Client: The target is a type II toxin-antitoxin system RelE/ParE family toxin: MAKITIKPQALSQFDEIVKSVIEFTGFETSGIRLQSDIFDKIEQIAFMPLSGRAREDGTRETFVRRYRIVYDYDRQADEVIILAIIHSSRLYPRL

The starting binder is a nanobody: DVQLVESGGGLVQPGGSLRLSCAASESILRLKDMAWYRQGPGEQRELVAVIGTSGFTIYADSVKGRFTISRDNAKNMVYLLMSNLRPEDTAVYYCNRLTPDPWGQGTQVTVSS

Modelled complex:
């Protein structure tokens, strides 16, 4: 099971997503469920780091609900680095 | 109502180590993912580390390689071992699950030369 590090940009994006869902729905429980689903997907990445779709830039991506998790996998270190957590319609890298 | 009580903070010199403890009033297996957060002076609370029931861990980049989160499900305890502490690690540290529970009092960590 790979180690997971989350970059500051991805952490900020994650916090913003959770806050936005709570504001949109009016329910904290909707944000909590989304947070749990995203962490469950990250755990799946830790077990199977090569399961995400390879991108042209050498990073990988996978999806949970309408969100994309972009990550890098260092095979020598057995480490996953979460680079972005963004709505699936958004571009990565963003400008 | 779940109660989470943080302890183990203190004043340390840069490069020092501390071990924070979090005691839960009920089974942390039932609470699932557990986390440490911190809030520095005038700052928003930020995620530091997460540990899942499987033992998988997530760390903020700023603490990678220096902090270790662990859990003892039998004792209903979560720990944060902090090593090679820096002045920027100065904060009140909070334990919580990812579901909104009331925040505890936290435990103060002060890293001062």

Consultant: Every structure and outcome here comes from computational prediction, with nothing measured in an assay.

Client: The first round is L98I, numbering sequentially along the chain. In CDR3, Leu98 rests against the target's Gln35 and Phe39, and its backbone hydrogen-bonds to Gln35. How does this replacement change affinity?

Consultant: Probably leaves it unchanged, by prediction. Isoleucine makes the same contacts, as might be expected of a similar hydrophobic side chain. The starting design stays.

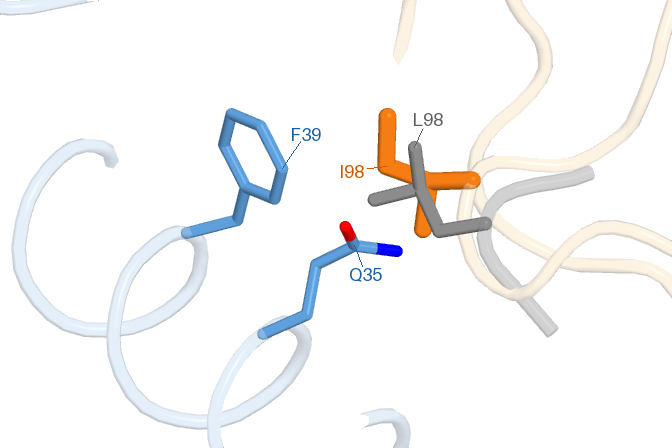
L98I near Gln35 and Phe39, with the old side chain gray, the new one orange and target residues blue. These views use one predicted model apiece and draw its polar contacts as dashes; the description keeps to bonds found in a majority of the models.

Client: Gly52, in the binder's CDR2, has no stable contact with the target. Would G52R disrupt binding?

Consultant: No, it is predicted to enhance binding. Arg52 forms salt bridges with the target's Asp40 and Glu43, lies against Phe39 and Asp40, and hydrogen-bonds to the Phe39 backbone. An unfavorable approach between binder Asp33 and target Asp40 also disappears. A long, positive side chain seems to suit this acidic stretch of helix, and G52R is carried forward.

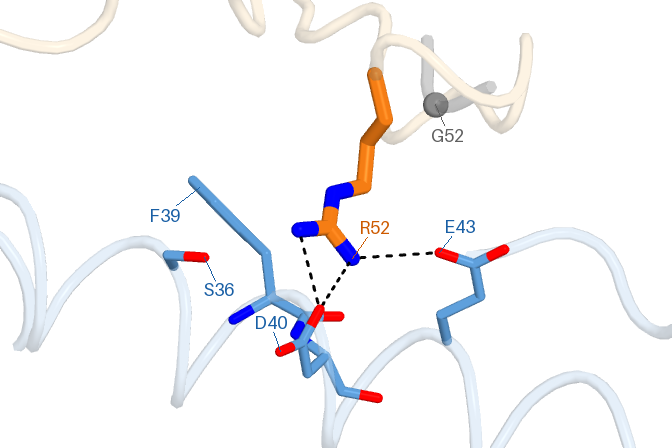
G52R beside the target's Ser36, Phe39, Asp40 and Glu43.

Client: Thr99 in CDR3 touches the target's Ile32. What happens to affinity when T99W is introduced?

Consultant: Predicted affinity holds steady. Tryptophan spreads across the target's Val18, Lys19, Ile22, Ile32 and Gln35, and the contacts don't explain why that broader reach brings no gain. Thr99 stays.

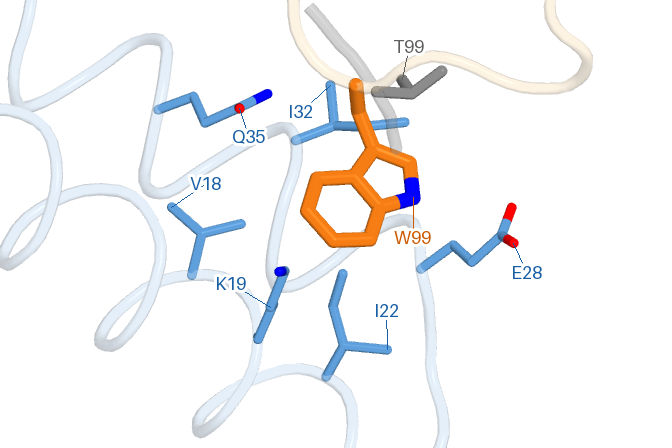
T99W with the target's Val18, Lys19, Ile22, Ile32 and Gln35.

Client: In CDR2, Ser54 hydrogen-bonds to target Glu43, Thr57 grazes target Ile4, and Phe56 nestles among the target's Met1, Ile4, Ile42, Glu43 and Ala46. Binder Leu98 meets target Gln35 and Phe39. How does S54P+F56V+T57N+L98F change affinity?

Consultant: It is predicted to lower it sharply. Pro54 and Asn57 make no lasting contact, Val56 reaches only Met1, and Phe98 just brushes Gln35. Lost hydrophobic packing is a plausible cause, though no single replacement can be blamed. None is kept.

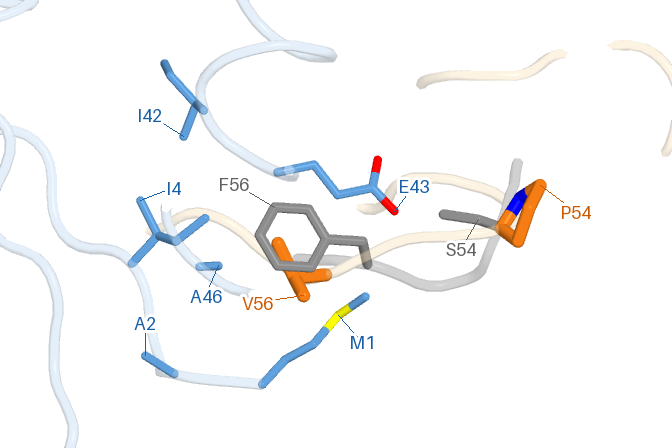
F56V and S54P with the target's Met1, Ile4, Ile42, Glu43 and Ala46.

Client: Leu31 in CDR1 has no regular partner. Binder Ser54 bonds to target Glu43, Tyr59 pairs backbone to backbone with target Ile6, and Thr99 touches target Ile32. Would L31I+S54N+Y59F+T99G disrupt binding?

Consultant: No, modelled binding improves. Ile31 still has no partner, Asn54 keeps the Glu43 bond, Phe59 pairs with the backbones of target Ile4 and Ile6, and Gly99 skims target Ile32 and Gln35. Better pairing along the target's strand may help, but the credit cannot be divided. All four join Arg52 in the best design so far.

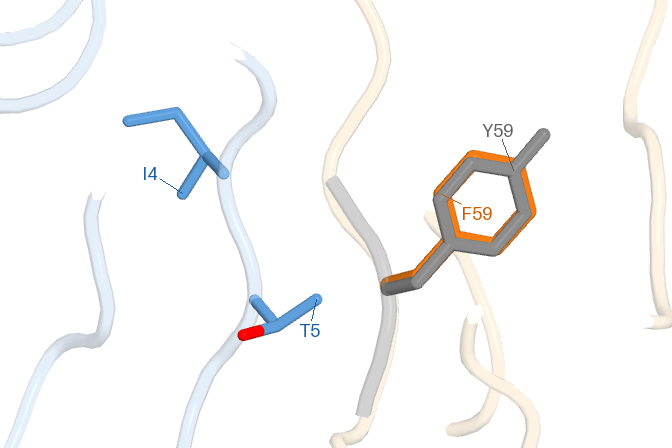
Y59F beside the target's Ile4 and Thr5.

Client: Binder Phe56 still sits among the target's Met1, Ile4, Ile42, Glu43 and Ala46. What happens to affinity with F56S?

Consultant: Predicted affinity falls steeply. No reliable bound arrangement emerges, so there are no new contacts to describe. Small, polar serine presumably cannot cover this largely hydrophobic patch, and Phe56 stays.

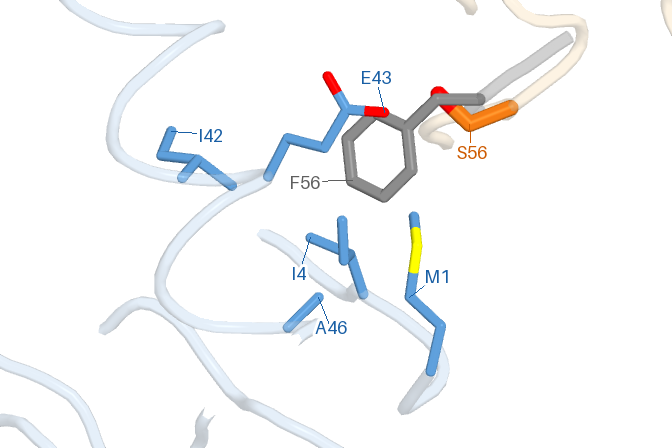
F56S with the target's Met1, Ile4, Ile42, Glu43 and Ala46.

Client: Binder Phe56 covers that patch, Phe59 pairs with target Ile4 and Ile6, Leu98 leans on target Gln35 and Phe39, and Asp101 in CDR3 grazes target Glu28. How does F56Q+F59Y+L98W+D101S change affinity?

Consultant: It is expected to lower it greatly, and again the binder cannot be placed with confidence. A polar residue at 56 is a reasonable suspect after the serine result, but this round doesn't isolate it. The set is dropped.

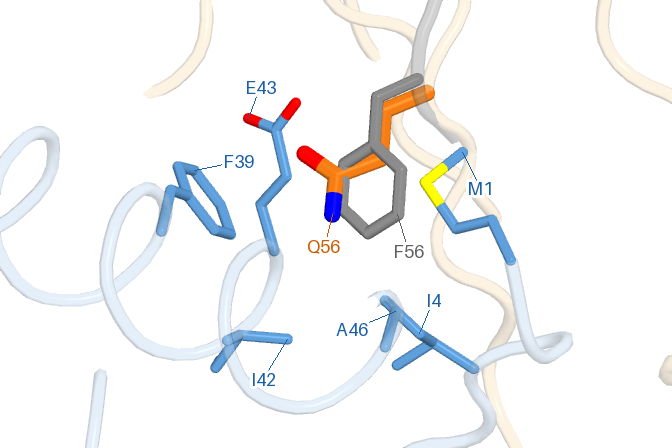
F56Q with the target's Met1, Ile4, Phe39, Ile42, Glu43 and Ala46.

Client: F56Y adds just a hydroxyl to the binder's ring on that same patch. Would it disrupt binding?

Consultant: Yes, predicted binding is severely disrupted. Tyr56 keeps the target's Met1, Ile4, Glu43 and Ala46 and gains a hydrogen bond to the Ala2 backbone, but loses Ile42. Accommodating the hydroxyl may shift the ring or cost more in shed water than the bond repays. Phe56 remains.

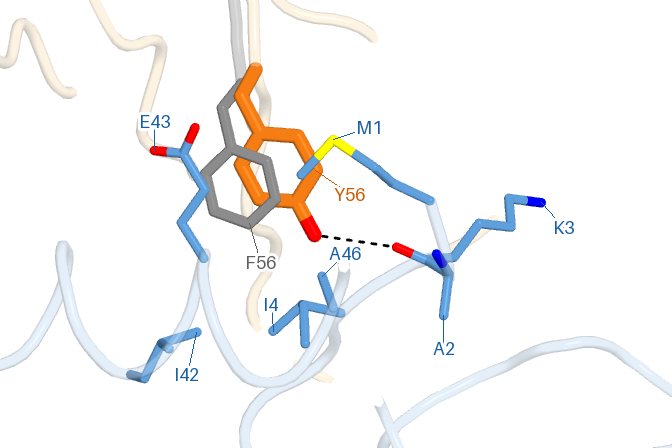
F56Y with the target's Met1, Ala2, Ile4, Ile42, Glu43 and Ala46.

Client: Ile58 in CDR2 fits against the target's Ile4, Ile6, Phe39 and Ile42. What happens to affinity when I58G is introduced?

Consultant: Computed affinity falls. Glycine keeps only a glancing contact with Ile4, probably leaving a gap where isoleucine spans hydrophobic residues of both strand and helix. Ile58 is retained.

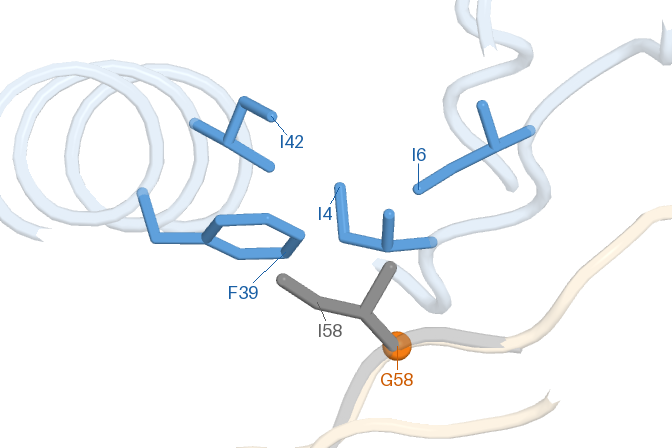
I58G with the target's Ile4, Ile6, Phe39 and Ile42.

Client: Asp33 in CDR1 lightly touches target Ser36 and Phe39. Binder Asn54 bonds to target Glu43, Phe59 pairs with the strand, and Gly99 skims target Ile32 and Gln35. How does D33N+N54R+F59Y+G99S change affinity?

Consultant: Probably lowers it, according to the prediction. Asn33 and Tyr59 preserve the earlier contacts, Ser99 brushes only Ile32, and Arg54 loses the Glu43 bond. These small differences don't clearly explain the decline. The best design so far stands.

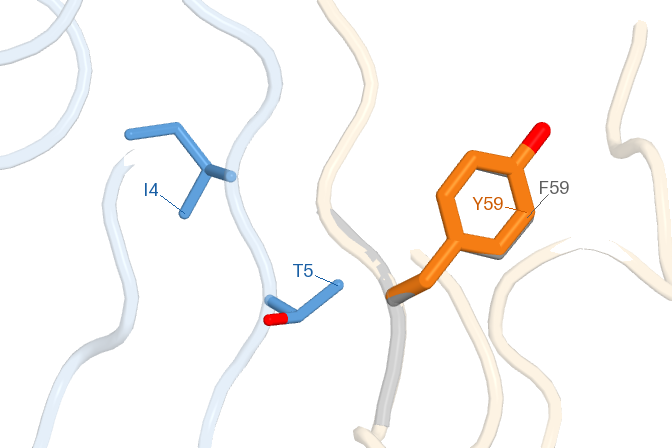
F59Y beside the target's Ile4 and Thr5.

Client: Would F56H disrupt binding, given the binder's phenylalanine contacts with target Met1, Ile4, Ile42, Glu43 and Ala46?

Consultant: Yes, modelled binding is badly disrupted. His56 hydrogen-bonds to Glu43 but lies against only that residue and Met1. Binder Arg52 gains contact with Glu43, while binder Lys32 loses a salt bridge to target Asp40, and Phe59 its backbone bond to target Ile4. This ring is probably too polar for the patch, and it is not kept.

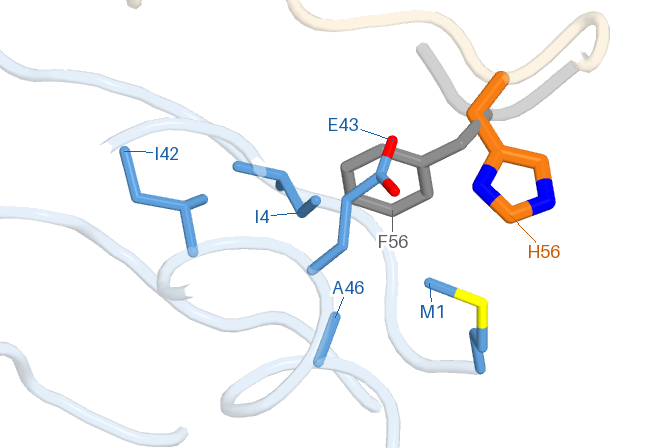
F56H with the target's Met1, Ile4, Ile42, Glu43 and Ala46.

Client: Thr53 in CDR2 has no consistent contact, while binder Asn54, Phe59 and Gly99 still meet the target's Glu43, strand, and Ile32 and Gln35, respectively. What happens to affinity with T53S+N54S+F59Y+G99D?

Consultant: It holds steady in the prediction. Ser53 remains unengaged, Ser54 bonds to Glu43, Tyr59 keeps the strand pairing, and Asp99 rests on Ile32. Since the pairing uses backbone atoms, either aromatic residue can plausibly serve at 59. Nothing is carried forward from this round.

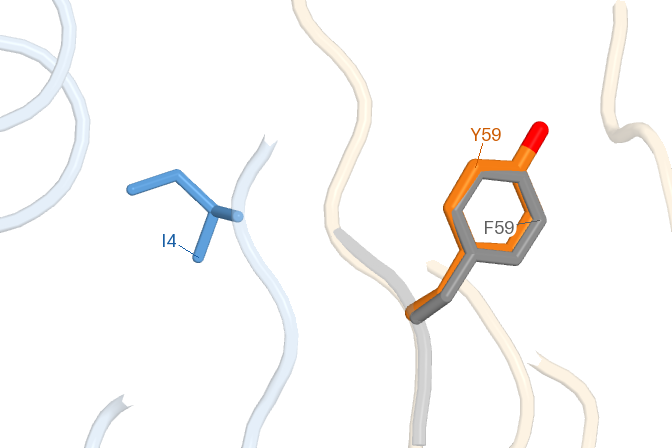
F59Y beside the target's Ile4.

Client: Binder Arg52 engages target Phe39, Asp40 and Glu43, Asn54 bonds to Glu43, Phe59 pairs with the strand, and Pro100 in CDR3 touches target Glu28. How does R52S+N54D+F59Y+P100I change affinity?

Consultant: It is predicted to lower it a great deal. Ser52 and Asp54 lose hold of the target, although Tyr59 stays paired and Ile100 contacts target Ile22, Glu28 and Ile32. Removing salt bridges while adding negative charge near an acidic surface is a likely combined cause. The set is discarded.

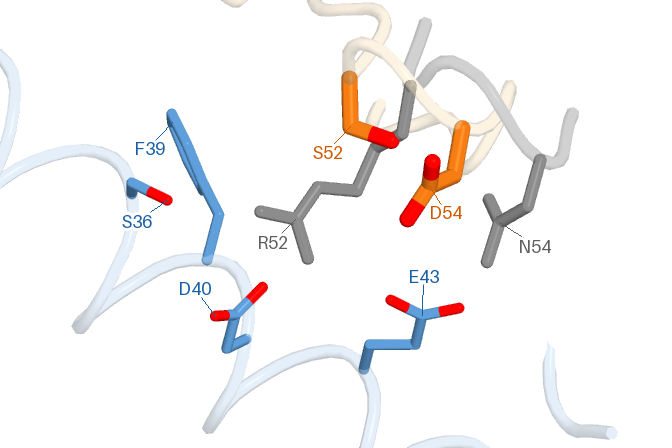
R52S and N54D with the target's Ser36, Phe39, Asp40 and Glu43.

Client: Binder Arg52, Phe59 and Pro100 start from those same contacts, and Gly99 skims target Ile32 and Gln35. Would R52Y+F59Y+G99V+P100I disrupt binding?

Consultant: Yes, a large loss is predicted. Tyr52 lies against target Phe39 and Glu43 but cannot form salt bridges. Tyr59 stays paired, and Val99 and Ile100 make only faint contacts. This suggests charge matters at 52, though both rounds that remove arginine also share F59Y and P100I. The best design so far is unchanged.

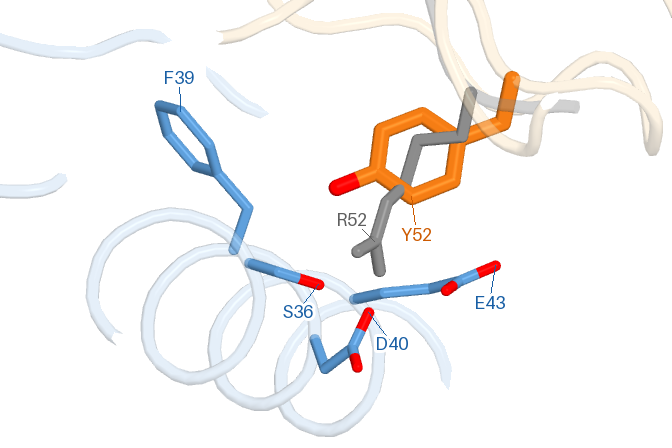
R52Y with the target's Ser36, Phe39, Asp40 and Glu43.

Client: Binder Leu98 leans on the target's Gln35 and Phe39. What happens to affinity when L98G is introduced?

Consultant: Predicted affinity rises. Gly98 hardly reaches Gln35, but binder Asp33 now settles against Phe39, and binder Arg97 makes a backbone hydrogen bond to Gln35. Less bulk or a more flexible loop may let these neighbors fit more closely. L98G joins the best design so far.

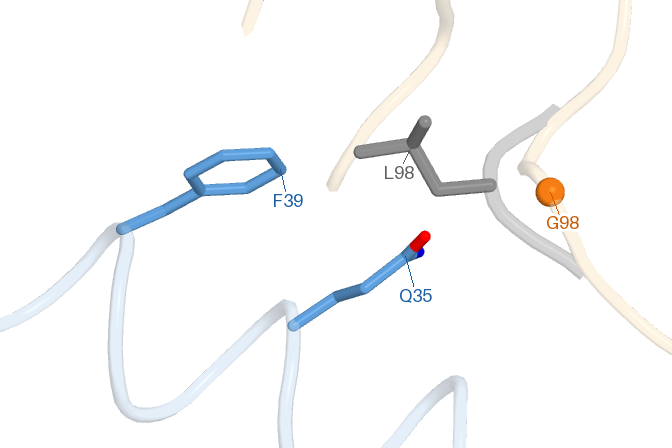
L98G with the target's Gln35 and Phe39.

Client: In this design, binder Phe56 still covers target Met1, Ile4, Ile42, Glu43 and Ala46. How does F56L change affinity?

Consultant: It is expected to leave it about the same, even though Leu56 contacts only Met1 and Glu43. Histidine rests on those same residues and fares much worse, albeit in an earlier design, so nonpolar bulk may matter more than having a ring. Phe56 stays.

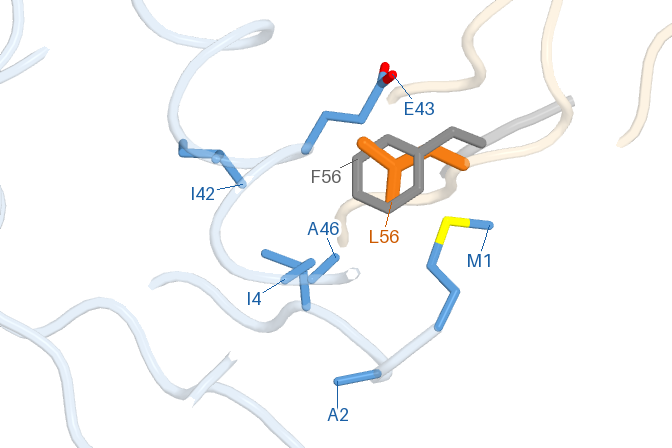
F56L with the target's Met1, Ile4, Ile42, Glu43 and Ala46.

Client: Would F56Q alone, replacing the binder's phenylalanine on that patch, disrupt binding?

Consultant: Yes, computed binding weakens. Gln56 touches only target Met1, and binder Arg52 loses a hydrogen bond to the backbone of target Ser36. Glutamine is near leucine in size, which points to polarity as the problem. It is not adopted.

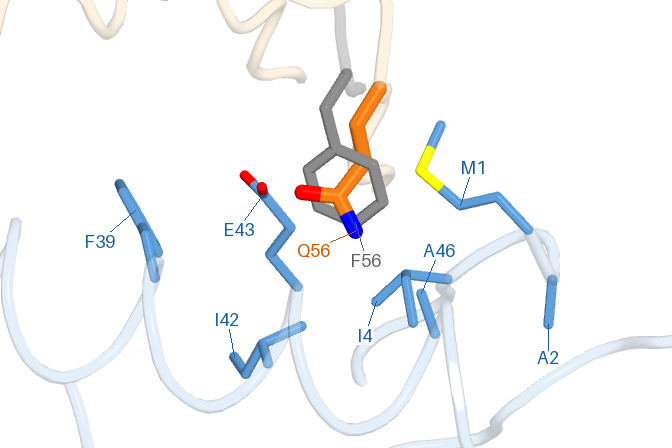
F56Q with the target's Met1, Ala2, Ile4, Phe39, Ile42, Glu43 and Ala46.

Client: Binder Asn54 hydrogen-bonds to the target's Glu43. What happens to affinity with N54K?

Consultant: Modelled affinity holds steady. Lys54 finds no stable partner, which suggests that the hydrogen bond is dispensable and that a positive charge needs suitable placement to help. Asn54 stays.

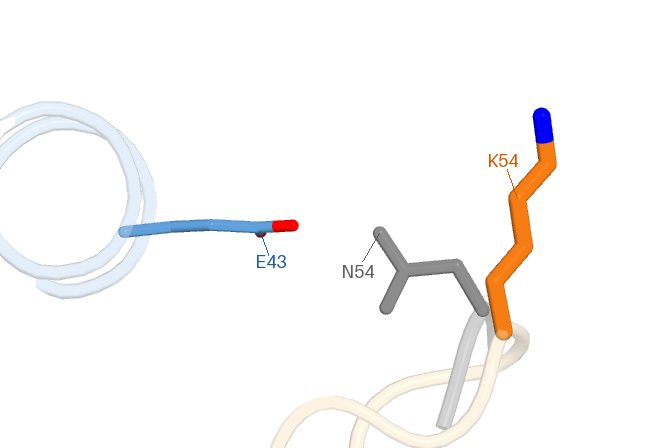
N54K beside the target's Glu43.

Client: Which design is best overall?

Consultant: The one carrying L31I+G52R+S54N+Y59F+L98G+T99G. Its interface is modelled with confidence, and it is predicted to bind far better than the starting design.

Its sequence is: DVQLVESGGGLVQPGGSLRLSCAASESILRIKDMAWYRQGPGEQRELVAVIRTNGFTIFADSVKGRFTISRDNAKNMVYLLMSNLRPEDTAVYYCNRGGPDPWGQGTQVTVSS

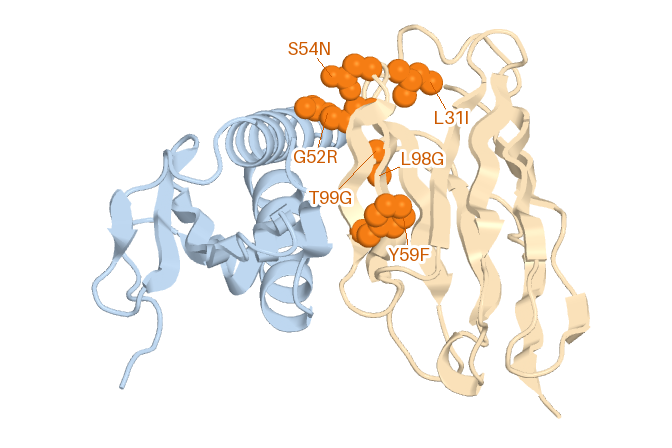
The whole final complex, with the target pale blue, the binder pale orange and side chains that differ from the start as orange spheres.

Client: So what does this target want from a binder?

Consultant: The predictions favor an interface centered on CDR2. That means arginine at 52 to reach the target's Asp40 and Glu43, a sizable nonpolar residue such as phenylalanine or leucine at 56, and hydrophobic bulk like isoleucine at 58 against the target's Ile4, Ile6, Phe39 and Ile42.

Beside these, the backbones of binder residues 59 and 61 pair with the target's strand. Framework Asp61 and Lys64 form salt bridges with target Lys7 and Glu79, respectively, though no round tests them. In CDR3, glycine is favored over leucine at 98, while 99 tolerates very different side chains.

The predictions argue against polar groups at 56, even tyrosine's hydroxyl, against stripping the side chain from 58 and, less certainly, against giving up the charge at 52. They also show that an added hydrogen bond or a wider contact area need not improve a design.